Side-chain preferences at an antibody interface with a DUF6980 protein

A phenylalanine in the amino-terminal loop, next to an aspartate, was the most distinctive residue of the site examined on the target, a bacterial DUF6980 domain-containing protein. The binder was an antibody Fv comprising a heavy chain (HC) and a light chain (LC). Every structure and binding outcome described here came from prediction, and none was measured.

Target sequence: MTDFCCDQMAYDLNQICDMHPDRGDCPDALIARVNGGYGIMIHDGGSSVTTIAFCPWCGTKLPTADISD

Starting design: VH: QVQLVQSGAEVKKPGASVKVSCKASGYTFTYYPMNWVRQAPRQGLEWMGMILPFFGKTLYAQKFKDRVTMTRDTSTSTVYMELSSLRSEDTAVYYCARLYDKHPSNGEDYWGQGTLVTVSS VL: DIVMTQTPLSLSVTPGQPASISCRSSESLLDFSGANDLYWYLHKPGQPPQLLIYLASNRDSGVPDRFSGSGSGTDFTLKISRVEAEDVGVYYCMQDLRIPYTFGGGTKVEIK

Residues were numbered sequentially along each chain, without an antibody numbering scheme. Each mutant was compared with the best design up to that point, termed the reference.

The first mutation, LC Arg98 to Lys, altered a CDR-L3 residue that rested against target Pro21. Predicted affinity was essentially unchanged, and the mutation was not kept. Lysine touched both Pro21 and Asp22 of the target, suggesting that either long, basic side chain suited this loop.

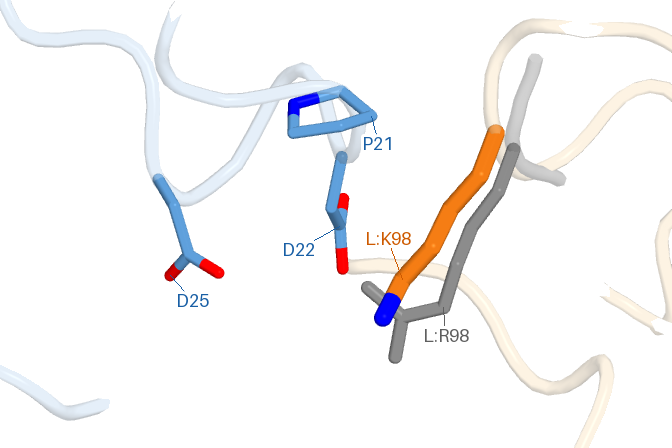
LC Arg98 to Lys near target Pro21, Asp22 and Asp25, with the old side chain in gray, the new one in orange and target residues in blue. Throughout, dashed lines are the polar contacts of just the one model drawn; the description keeps to bonds found in a majority of the models.

HC Pro33 to Ser replaced a CDR-H1 residue lying against target Asn14. With this mutation included, the binder was expected to underperform the reference, so proline stayed. The mutant could not be placed reliably on the target, leaving its contacts unknown. The proline ring may have supplied both a compact packing surface and a restraint on the loop.

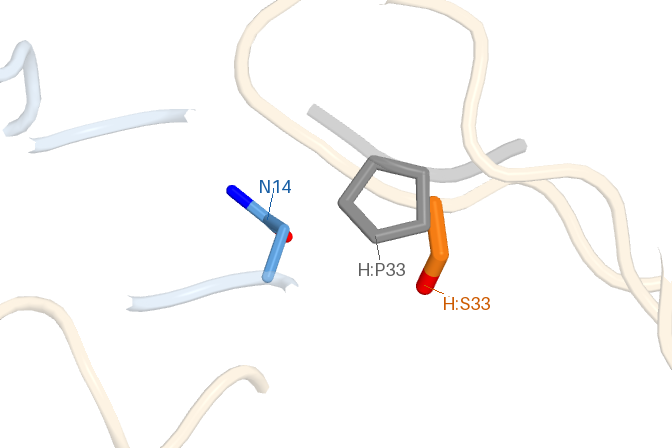
HC Pro33 to Ser, shown with target Asn14.

HC Tyr32 to Phe removed the hydroxyl from a CDR-H1 side chain that hydrogen-bonded to target Asp3 and packed against Asp3 and Phe4. Of the two designs, the reference was the better predicted binder and was retained. No dependable binding geometry emerged for the mutant, although loss of the hydrogen bond was a plausible cause.

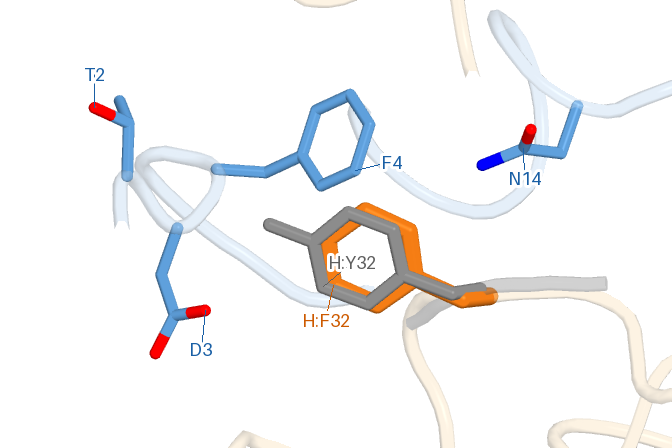
HC Tyr32 to Phe, with target Thr2, Asp3, Phe4 and Asn14.

HC Tyr32 to Thr exchanged the same partner of target Asp3 and Phe4 for a short, hydroxyl-bearing residue. Its computed affinity came out far behind that of the reference, and it was discarded. Its placement was also uncertain. Threonine was probably too short to reach Asp3, and it lacked the ring that phenylalanine had preserved.

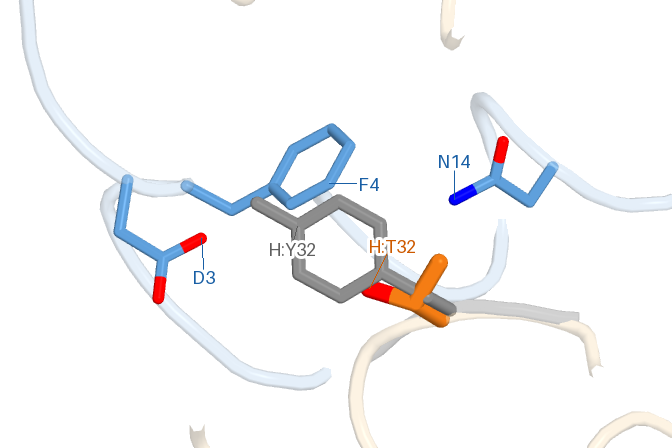
HC Tyr32 to Thr, superimposed on the reference pose, with target Asp3, Phe4 and Asn14.

HC His103 to Tyr enlarged a CDR-H3 ring that contacted target Phe4, Leu13 and Arg33. When this mutation was applied, modelled binding stayed about level, and histidine was retained. Tyrosine met the same residues, with backbone hydrogen bonds to target Arg33 and Tyr38. The site apparently accommodated either aromatic ring.

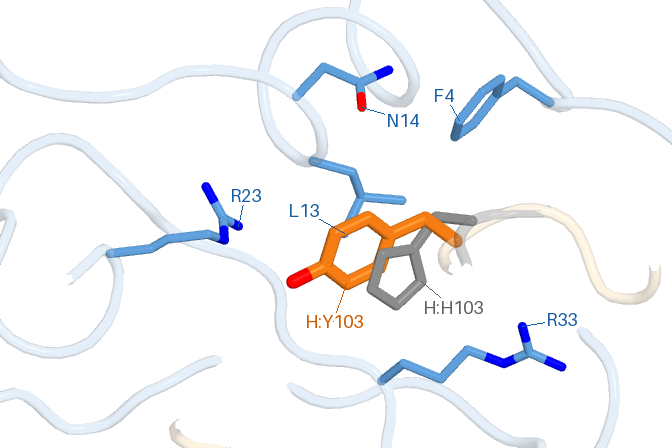
HC His103 to Tyr among target Phe4, Leu13, Asn14, Arg23 and Arg33.

HC Pro33 to Glu put an acidic side chain where the proline had met target Asn14. On this prediction, binding would be much weaker, and the reference stood. The modelled complex was too uncertain to interpret. Like serine, glutamate gave up the ring, and its added length and charge may have accounted for the heavier penalty.

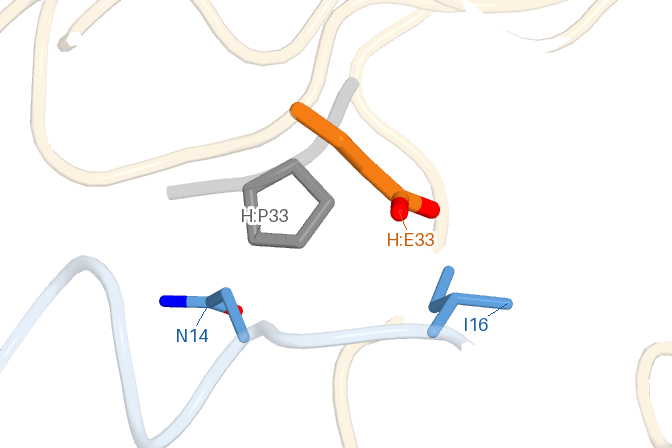
HC Pro33 to Glu beside target Asn14 and Ile16.

HC Ser105 to Pro changed a CDR-H3 residue that had no consistent contact with the target. Predicted affinity rose, and the mutant became the reference. Proline lay against target Met1, Thr2 and Asp3. Elsewhere, HC Leu52 reached target Asn14, while HC His103 gained a hydrogen bond to that asparagine and a backbone hydrogen bond to target Tyr38. The ring probably offered the target's amino terminus a packing surface while steadying CDR-H3.

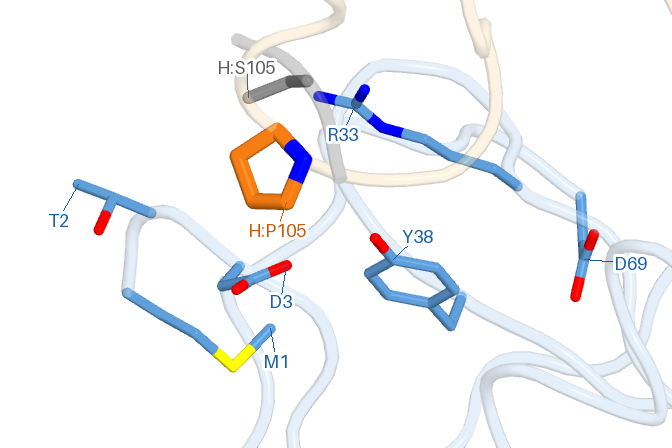
HC Ser105 to Pro, with target Met1, Thr2, Asp3, Arg33 and Tyr38.

LC Phe32 to Met substituted a flexible chain for the CDR-L1 ring that touched target Gly24, Ala32, Met41, Ser47 and Val49. With methionine present, the binder was predicted to track the reference closely, and the mutation was set aside. Methionine kept Gly24 and Met41 but otherwise shifted to target Asp22 and Arg23, and some CDR-H3 contacts lapsed. The new packing may have offset these losses.

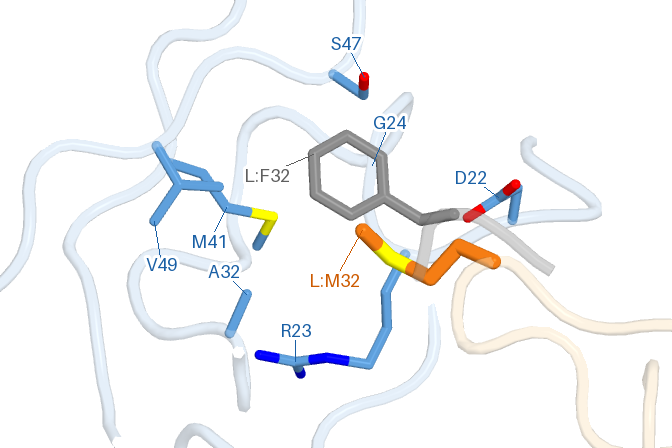
LC Phe32 to Met amid target Asp22, Arg23, Gly24, Ala32, Met41, Ser47 and Val49.

HC Phe55 to Lys introduced a charge at a CDR-H2 position that leaned on target Tyr11. Between mutant and reference, the prediction favored the mutant, which was carried forward. Lysine still contacted Tyr11, while HC Phe54 gained target Gln8 and LC Ile99 picked up target Ile16 and Pro21. The lysine methylenes presumably maintained the packing, and its charge may have suited this acidic target, although no salt bridge was seen.

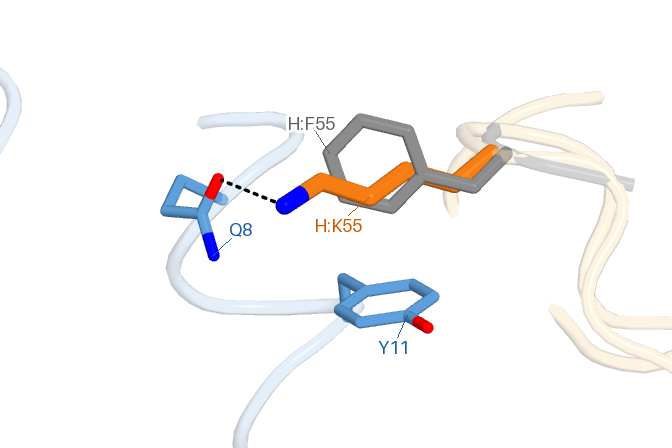
HC Phe55 to Lys next to target Gln8 and Tyr11.

HC Tyr32 to Phe was then examined in this background, where tyrosine still hydrogen-bonded to target Asp3 and touched Asp3 and Phe4. Set against the reference, its predicted affinity fell behind, and tyrosine stayed. Phenylalanine held on to Phe4 but lost both interactions with Asp3, supporting the inference that the hydroxyl secured the aspartate.

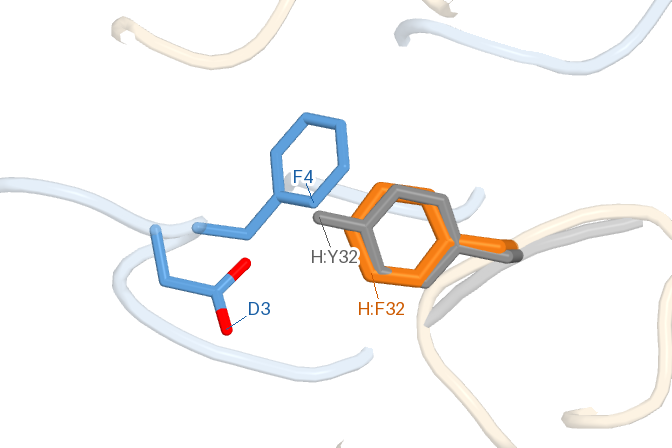
HC Tyr32 to Phe, shown with target Asp3 and Phe4.

HC Leu59 to Ile moved the branch point of a CDR-H2 side chain resting on target Ile16. With this change applied, computed binding remained roughly flat, and leucine was kept. Isoleucine made no persistent target contact, implying that this packing contributed little.

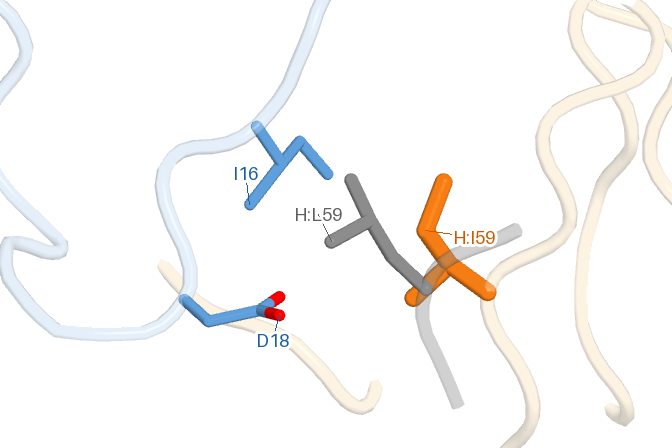
HC Leu59 to Ile near target Ile16 and Asp18.

HC Pro104 to Asp altered a CDR-H3 residue that touched target Phe4 and hydrogen-bonded through its backbone to target Arg33. The prediction indicated little difference in binding, so the reference was unchanged. Aspartate retained Phe4 but lost the hydrogen bond and sat near the like charge of target Asp3. Other contacts rearranged, and gains such as HC Pro105 against target Arg33 and LC Leu97 against target Asp22 may have compensated.

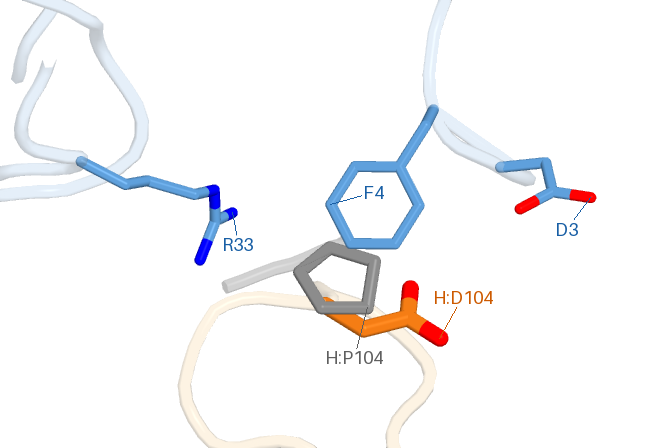
HC Pro104 to Asp, with target Asp3, Phe4 and Arg33.

LC Ile99 to Leu reshaped a CDR-L3 side chain in contact with target Ile16 and Pro21. Predicted affinity registered no clear change, and the mutation was not adopted. Leucine touched only Ile16, so side-chain packing against Pro21 appeared dispensable.

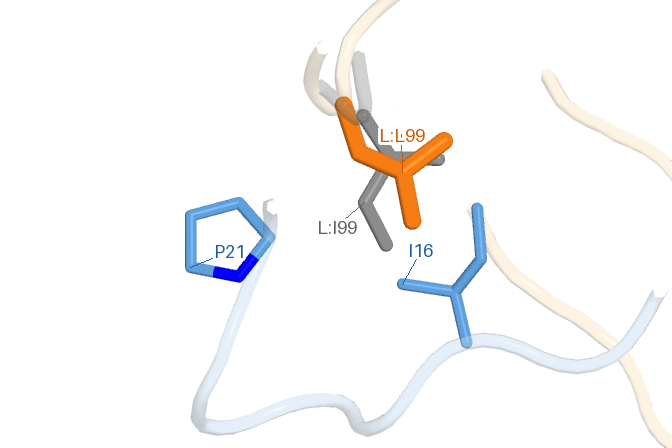
LC Ile99 to Leu beside target Ile16 and Pro21.

HC Pro104 to Ala placed a methyl group where proline had met target Phe4 and made its backbone bond to target Arg33. Carrying alanine, the binder was expected to outbind the reference, and it took over that role. Both interactions survived. HC His103 traded its hydrogen bond to target Asn14 for packing and lost a backbone bond to Arg33. LC Leu97 reached target Asp22, and LC Ile99 formed a main-chain hydrogen bond with target Pro21. Removing the proline may have let the interface settle, with alanine avoiding the repulsion that aspartate probably incurred.

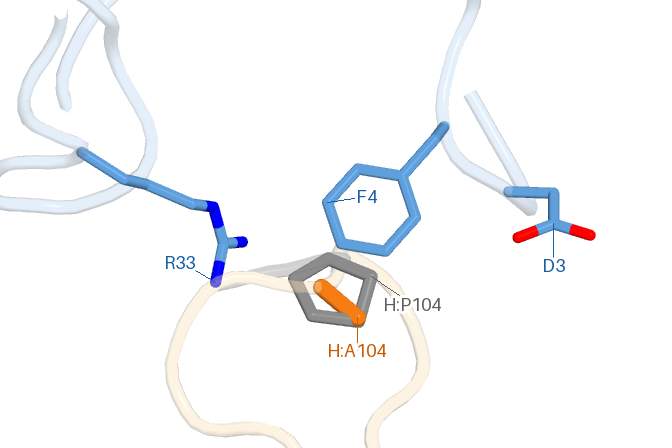
HC Pro104 to Ala, with target Asp3, Phe4 and Arg33.

HC Tyr31 to Phe removed the hydroxyl from a CDR-H1 ring lying against target Asp3, Phe4, Cys6, Asp7 and Ala10. Neither mutant nor reference was clearly the better predicted binder, and tyrosine remained. Phenylalanine preserved all these contacts, suggesting that the ring was what mattered here.

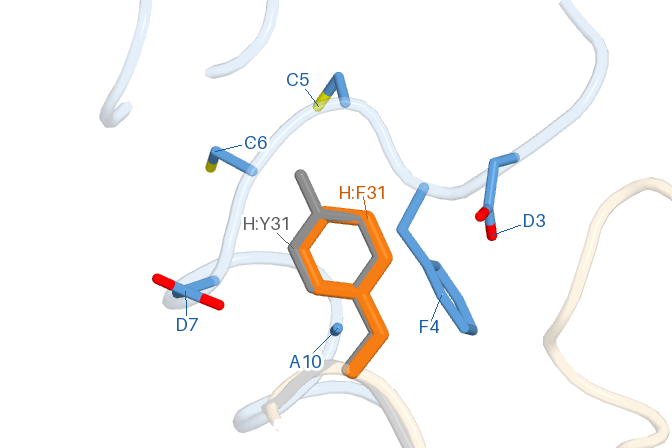
HC Tyr31 to Phe among target Asp3, Phe4, Cys5, Cys6, Asp7 and Ala10.

The best design overall combined HC Ser105 to Pro, HC Phe55 to Lys and HC Pro104 to Ala. It was predicted to bind far better than the starting design, and its interface was modelled with confidence.

Final design: VH: QVQLVQSGAEVKKPGASVKVSCKASGYTFTYYPMNWVRQAPRQGLEWMGMILPFKGKTLYAQKFKDRVTMTRDTSTSTVYMELSSLRSEDTAVYYCARLYDKHAPNGEDYWGQGTLVTVSS VL: DIVMTQTPLSLSVTPGQPASISCRSSESLLDFSGANDLYWYLHKPGQPPQLLIYLASNRDSGVPDRFSGSGSGTDFTLKISRVEAEDVGVYYCMQDLRIPYTFGGGTKVEIK

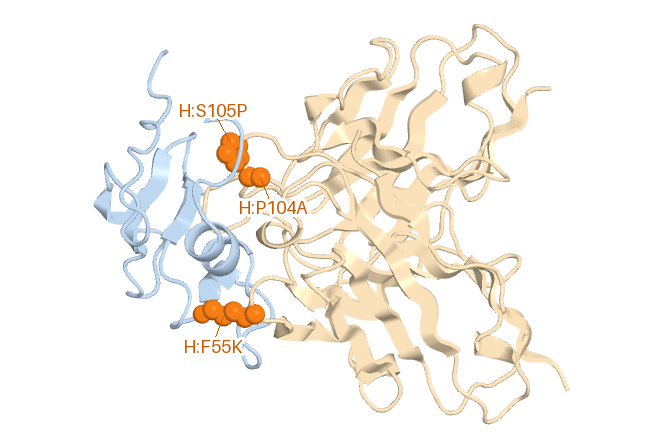
The whole final complex, with the target in pale blue, the binder in pale orange and side chains that differ from the start as orange spheres.

Taken together, the predictions favored a binder that gripped the target's amino-terminal loop and adjoining helix with its heavy chain. Around target Asp3 and Phe4, they preferred tyrosine at HC position 32, apparently for both ring and hydroxyl, with a small, neutral alanine at HC 104 and proline at HC 105. Either aromatic residue tested served at HC 31 and HC 103. Along the helix, proline at HC 33 suited target Asn14, and lysine was preferred to phenylalanine at HC 55, against target Tyr11.

The remaining positions tested were more permissive, accepting similar hydrophobic residues at HC 59, LC 32 and LC 99 and either basic residue at LC 98. Aspartate at HC 104, close to target Asp3, offered no predicted advantage. The changes to avoid, on these predictions, were removing the hydroxyl or ring of HC Tyr32 and replacing HC Pro33 with serine or, especially, the longer, charged glutamate.